Designing a minibinder against a DUF4830 domain-containing protein from Paenibacillus

Target sequence: MYEKYLLEKDLTVVKNMGEEKQYILTRDKLTHLPYMALWGVQNKDVTPYINKEITSKSYIVKNKSLASKLDLRKNDKLKATLLIVDQQIVGGYLLITNTDPAEIPAGLGFSLTGGDIEELSKKDFQTWQQDWISKYKD

Starting binder: SLYFSKELIYLVNQLIQVAESIENPEIRKLGEEAIEKFVERIEKNPKLRERLKNPEVRKQVKKALIKLLKEAGKEKNIEEARKELEEVAAEVSQ

The predicted pose of the binder on its target:
């Protein structure tokens, strides 16, 4: 089910990372790290998911167009994480990772289609962050 | 209103992925908790946030945490691994 969803987005699954993570998506999490940035690339109103239990599942995926766009090094990998509420996929994001923890690059993350926050919101990052915090802070 | 730099967010995401790479689930949980506490200190400490704008400081922080997470991930003693991770969090928050 989840691997089919990723394939429909042109993301070929290479490895299921296996572990699920679960958390309650509070307003505090939405306005603090790391969740602010990860939910920010969903580029939609996330109000319906506030105070819901989020399950996340991660996969190593491949996409040649994204590998080129994101300038992946030879041993970099794309990690797709799906965000799930009540057994429904409500979003997801990509991070660039590496099998060597020392080589894991820093990064904001991208939507499942490879867009960053500024591309998706059409705002510079500071303006986006100000608007996001104003919207979701208690 | 609290504002985070891109570089800080990049670092936090990177550290979370390093902690997630720990194979032992009990040690992985400790590593993730240590990173969570480090993030809280950054959010509460403007002087630390300013120091983390320096790329050399971020590089040293990453190197120290990766080393300690790898040593904790080899696991011989879960309590000792927790203690080491807590010491790293305190040291880098100075």

Every structure and every verdict on binding here comes from computation, not from experiment.

What happens when the starting binder, our first reference, takes L2F, E20Y and K62R? L2 rests on target H32, E20 forms salt bridges with target K21 and K79, and K62 hydrogen-bonds to the target backbone at A102 and I104.

Prediction: The modelled interface deteriorates. F2 only grazes the target, R62 loses contact, and Y20 lies against the target's own E20. Losing two salt bridges plausibly contributes.

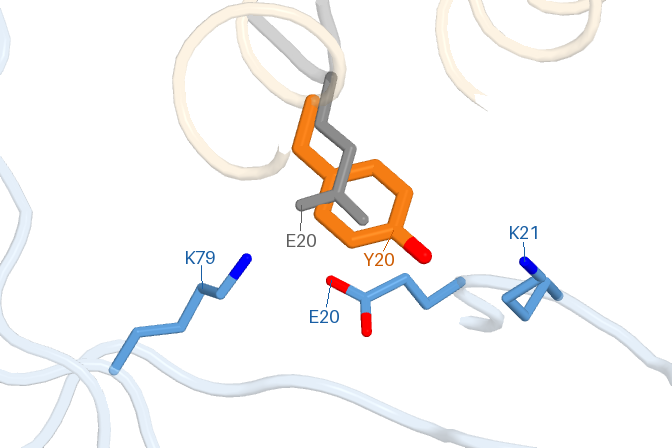
E20Y near target E20, K21 and K79, with the old side chain gray, the new one orange and target residues blue. Only one of the repeated predictions is pictured each time, with dashes for its possible hydrogen bonds; the text follows the consensus of the predictions, so the two can differ.

How does K62R fare alongside F4Y, Y10K and Q94N? Loop residue F4 packs against target H32, L33, M36 and Q129, Y10 covers target A106 to L108, and Q94 makes no contact.

Prediction: This mutant scores above the reference and replaces it. Y4 keeps most of its packing, K10 covers the same stretch, and R62 again lets go. These contacts do not explain the gain.

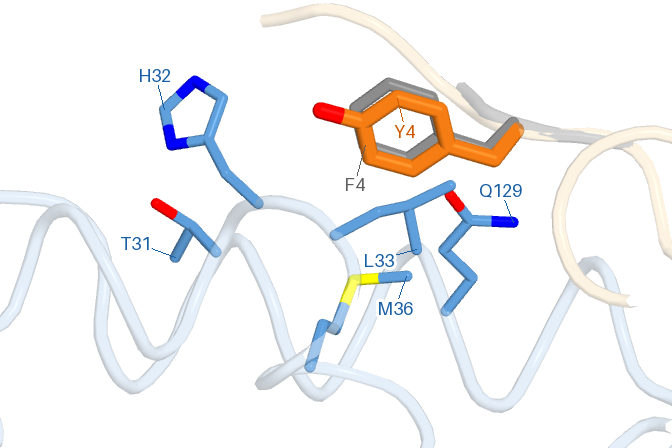
F4Y beside target H32, L33, M36 and Q129.

What about S21M with E40Y? S21, in the first helix, touches target P101; E40, in the second, has no steady partner.

Prediction: Predicted binding is stronger, and both mutations are carried forward. M21 reaches target T99 as well as P101, while Y40 packs against target D28 and H32 and hydrogen-bonds to D28. Both larger side chains probably extend the buried surface.

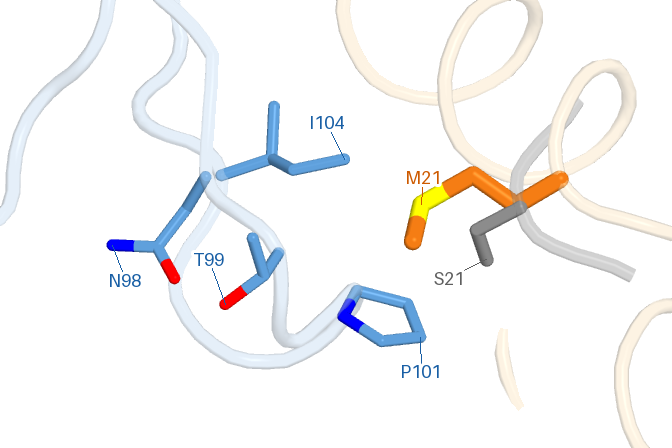
S21M near target T99, P101 and I104.

What do S1E, Y3H and Y4Q do to the opening loop? S1 is free, Y3 lies against target Q129, Q130 and I133, and Y4 against target H32, L33 and M36.

Prediction: The mutant is expected to be a weaker binder. None of the three new residues holds the target, suggesting that smaller polar groups cannot replace the broad tyrosine rings here.

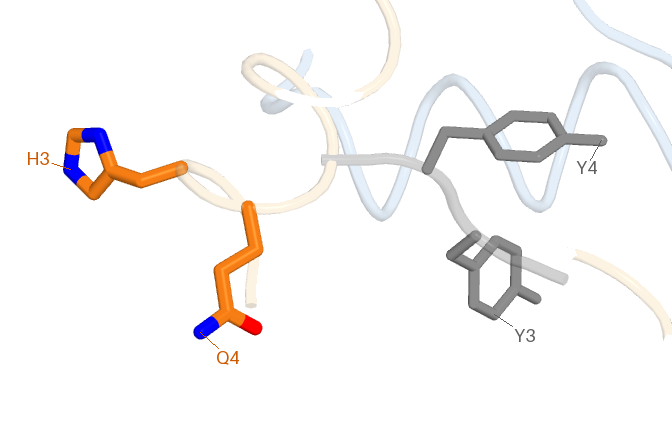
Y4Q and Y3H, with the old binder laid onto the new pose and no target residues drawn.

Where do I9V, E23P and L68A lead? I9 sits among target L33, A37, L108 and F125; the other two are out of contact.

Prediction: The modelled interface improves, making this the reference. V9 keeps all four hydrophobic partners, and binder E43 gains a salt bridge to target K137. Valine may fit better, or proline may stiffen its loop, but the effects cannot be separated.

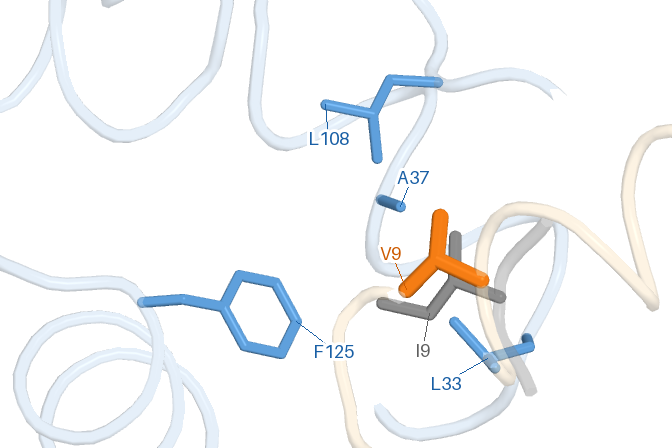
I9V among target L33, A37, L108 and F125.

How do S5Y, K6H and Q17Y play out? S5 brushes target F125, and K6 pairs with target E118. Q17 hydrogen-bonds to target K79, T97 and the I96 backbone while packing against L95 and I104.

Prediction: Predicted binding is far weaker, and no reliable bound arrangement emerges. A rigid ring may be unable to reproduce glutamine's hydrogen bonds, though the other mutations could share the blame.

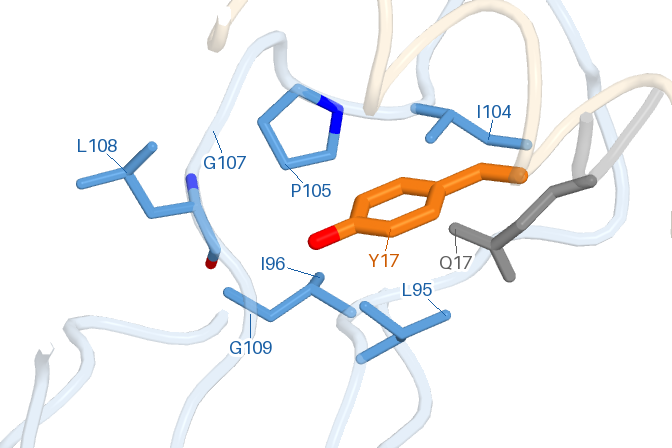
Q17Y near target L95, I96, I104 and G107.

What follows from Y3L and R49Q? Y3 now holds target Q129 through a backbone hydrogen bond, and R49 touches nothing on the target.

Prediction: The mutant scores level with the reference, which stays. L3 packs against target Q129 and Q130, so a ring seems dispensable at this position.

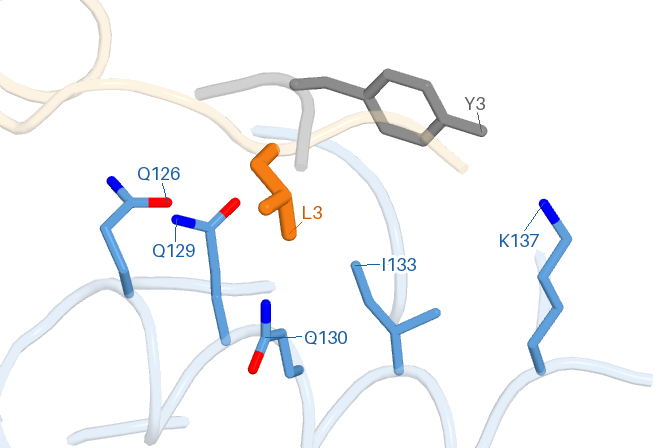
Y3L near target Q126, Q129 and Q130.

And Q17I together with Y40A? Q17 supplies its three hydrogen bonds, and Y40 covers target D28 and H32.

Prediction: The modelled interface deteriorates. I17 still packs against target L95, T97 and I104, but its side chain cannot hydrogen-bond, and A40 falls short of the target. Either loss could account for the decline.

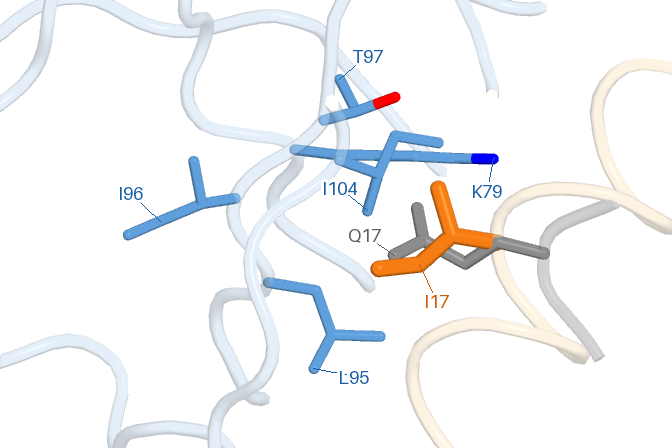
Q17I beside target K79, L95, T97 and I104.

What if L2E, Y3L and K6Y come together? L2 now leans on target Q126 and Q130, Y3 bonds to target Q129, and K6 touches target F125 and pairs with E118.

Prediction: Predicted binding is essentially unchanged, so nothing is kept. E2 hydrogen-bonds to target Q126, and Y6 packs against target L108, E118 and F125, perhaps offsetting the lost salt bridge.

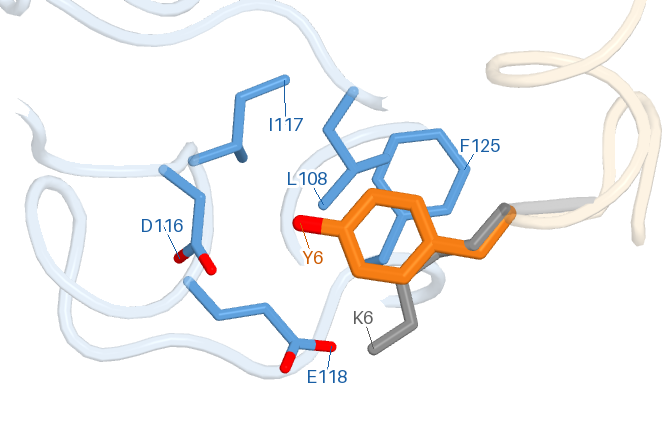
K6Y near target L108, E118 and F125.

What comes of two charge reversals, R28E and K70E? R28 forms a salt bridge with target E19, and K70 skims target A102.

Prediction: The modelled interface holds steady, and the reference stands. E70 loses contact, and E28 puts a negative charge near target E19 without evident cost. That pairing may contribute little, as is common where water screens charges.

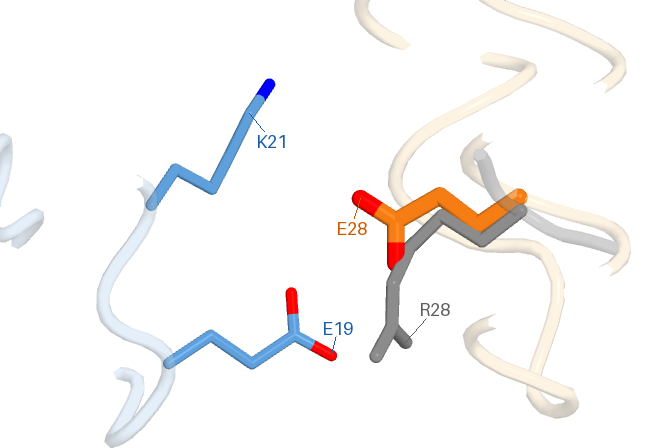
R28E near target E19 and K21.

How about the hydrophobic swaps L2V, L8I, I16V and L30I? L2 contacts target Q126 and Q130, L8 grazes target L33, I16 meets target P34, and L30 has no target partner.

Prediction: This mutant scores about the same and is not adopted. V2, I8 and V16 keep those partners, so exact shape probably matters little at these sites.

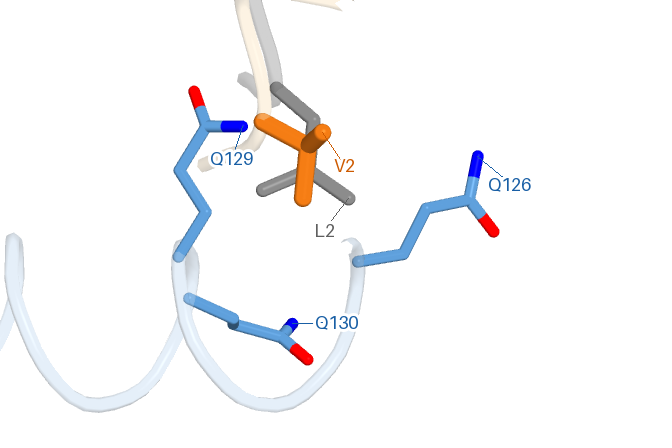
L2V beside target Q126, Q129 and Q130.

What is the effect of Y4R, V9I, K10R and Y40F? Y4 spans target H32, L33, M36 and Q129, V9 occupies its hydrophobic pocket, K10 follows target A106 to L108, and Y40 bonds to target D28.

Prediction: A weaker binder is expected. I9 and R10 keep their partners, but R4 leaves target H32 and L33, and F40 packs without the hydroxyl that bonded to D28. The two tyrosine replacements are the likeliest causes.

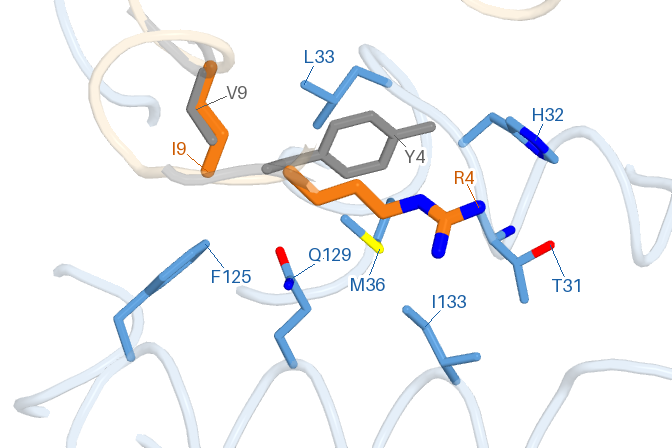
Y4R and V9I near target H32, L33, M36 and F125.

What do S1R, V12K and E20Y bring? S1 is unengaged, V12 packs against target L33 and P34, and E20 pairs with target K21 and K79.

Prediction: The mutant scores far below the reference. K12 bonds to the target's L33 backbone but leaves P34, and Y20 trades two salt bridges for a hydrogen bond and packing with target K21. A charge on a nonpolar patch and a missing acid may both hurt.

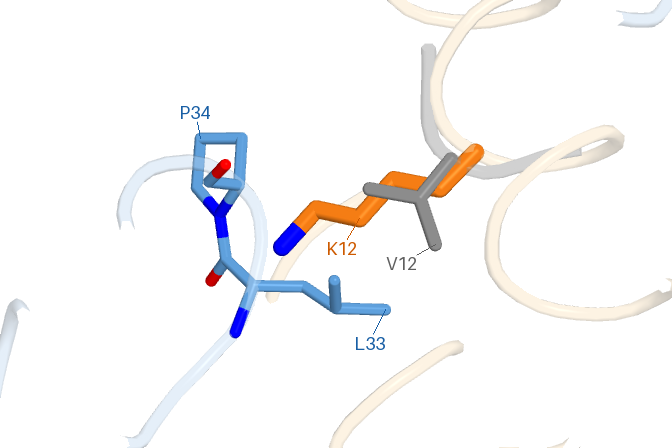
V12K beside target L33 and P34.

How does the pair Y4H and V9W do? Y4 covers target H32, L33, M36 and Q129, while V9 contacts target L33, A37, L108 and F125.

Prediction: Predicted binding is weaker. W9 reaches further, to target M36, I117, W128 and Q129, but H4 packs only against target L33. Tryptophan may crowd the pocket, or histidine may simply cover too little; more contacts need not mean a better fit.

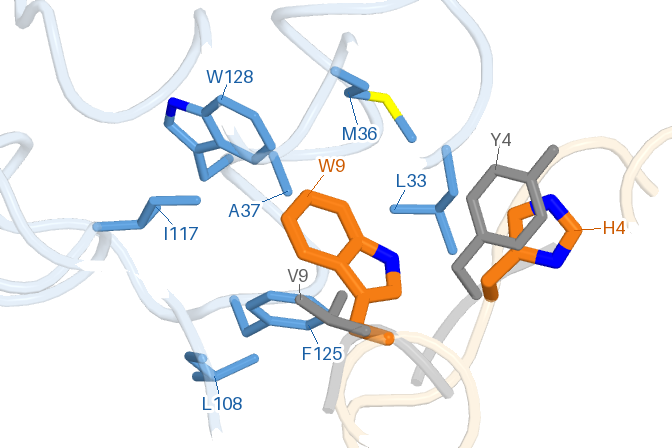
V9W and Y4H among target L33, M36, L108, F125 and W128.

What changes with S5W, V9T and E43Y? S5 just reaches target F125, V9 sits in its pocket, and E43 bonds to target H32 and pairs with K137.

Prediction: The modelled interface is about as good, leaving the reference in place. T9 keeps three of its four partners, and Y43 stays on target H32. W5 settles on target L33, F125 and Q129, possibly compensating as binder Y4 loses most of its packing.

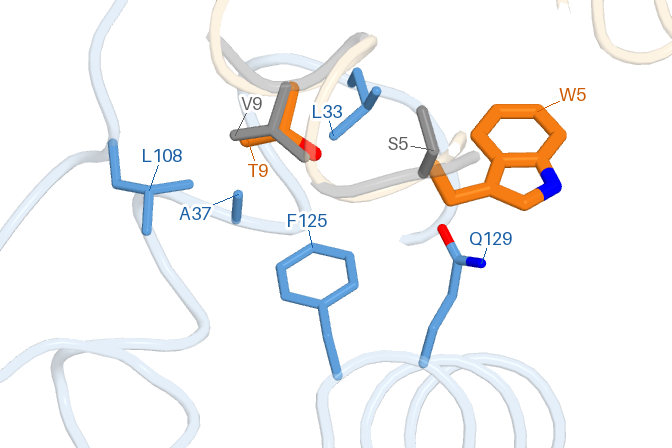
V9T and S5W near target L33, A37, F125 and Q129.

What about L2K, E32D, E36A and V39L? L2 touches target Q126 and Q130. Along the second helix, E32 pairs with target K21, E36 bonds to target Y35, and V39 packs against target H32 and L33.

Prediction: The mutant is expected to be a much weaker binder. K2, D32 and A36 all disengage, L39 keeps only target L33, and binder Y40 loses its hold too. The second helix seems to loosen as a whole, perhaps because its side chains no longer fit.

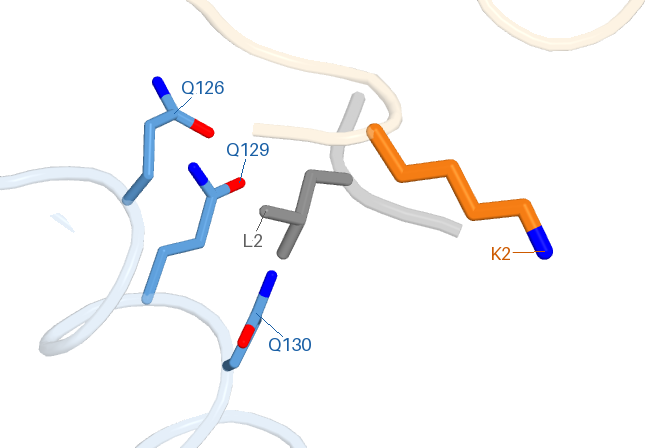
L2K near target Q126, Q129 and Q130.

How do I16V, E32I, K53A and L69I compare? I16 rests on target P34, E32 pairs with target K21, and the other two make no target contact.

Prediction: Predicted binding is much the same, and the reference remains. V16 keeps target P34, while I32 loses contact. Losing that salt bridge is therefore unlikely, by itself, to explain the previous mutant's fall.

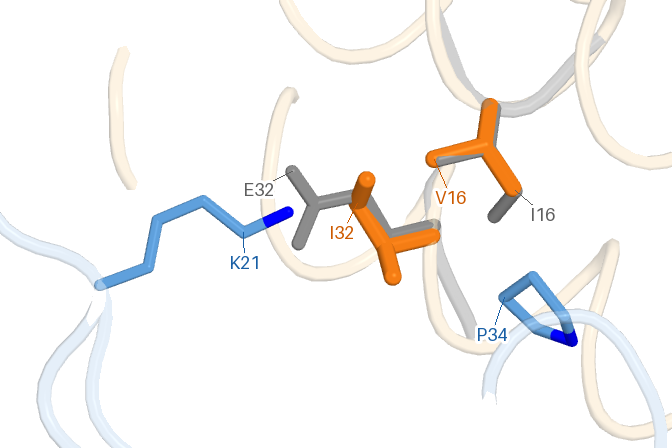
I16V and E32I near target K21 and P34.

What results from L2H, I16W, Q17R and Y40R? L2 meets target Q126 and Q130, I16 touches target P34, Q17 bonds to target K79, I96 and T97, and Y40 covers target D28 and H32.

Prediction: The modelled interface deteriorates sharply. H2 detaches, W16 adds target Y35, and R40 forms a salt bridge with target D28. R17 finds new backbone partners but gives up the hydrogen bonds to target K79 and T97. Bulk at positions 16 and 17, with a positive charge near that lysine, may spoil the fit.

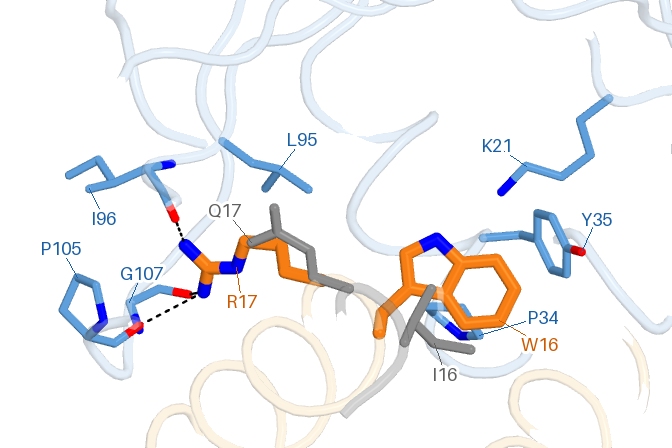
Q17R and I16W near target P34, Y35, L95, I96 and G107.

The best design overall carries F4Y, I9V, Y10K, S21M, E23P, E40Y, K62R, L68A and Q94N. It scores far above the start, with a confidently predicted interface.

Final binder: SLYYSKELVKLVNQLIQVAEMIPNPEIRKLGEEAIEKFVYRIEKNPKLRERLKNPEVRKQVRKALIKALKEAGKEKNIEEARKELEEVAAEVSN

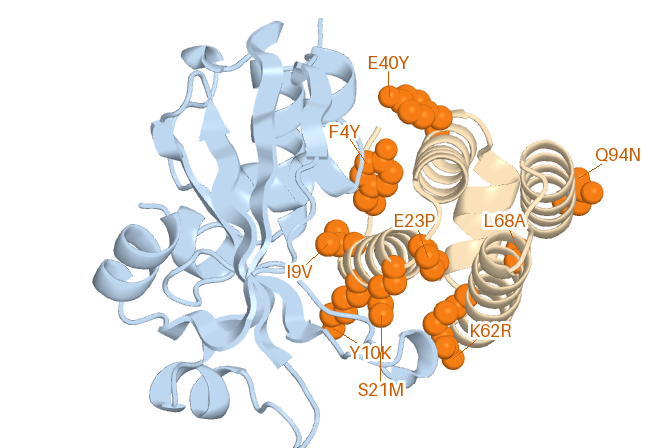
The final complex, with the target pale blue, the binder pale orange and side chains that differ from the start as orange spheres.

So what does this target want? Mutations always came in groups, so each preference is an inference. The predictions favor a hydrophobic center around target L33 and P34: a large aromatic residue at binder position 4, a compact side chain such as valine at 9, and modest nonpolar ones at 12, 16 and 39. Around it they favor glutamine at 17 to bond with target K79, I96 and T97, glutamate at 20 facing target K21 and K79, methionine at 21 reaching target T99 and P101, and tyrosine at 40 against target D28 and H32.

The salt bridges from binder positions 6, 28, 32 and 43 appear negotiable. The predictions argue against polar or charged replacements at 4, lysine at 12, tryptophan at 9 or 16, giving up Q17, E20 or Y40, and stripping several contacts from the second helix at once.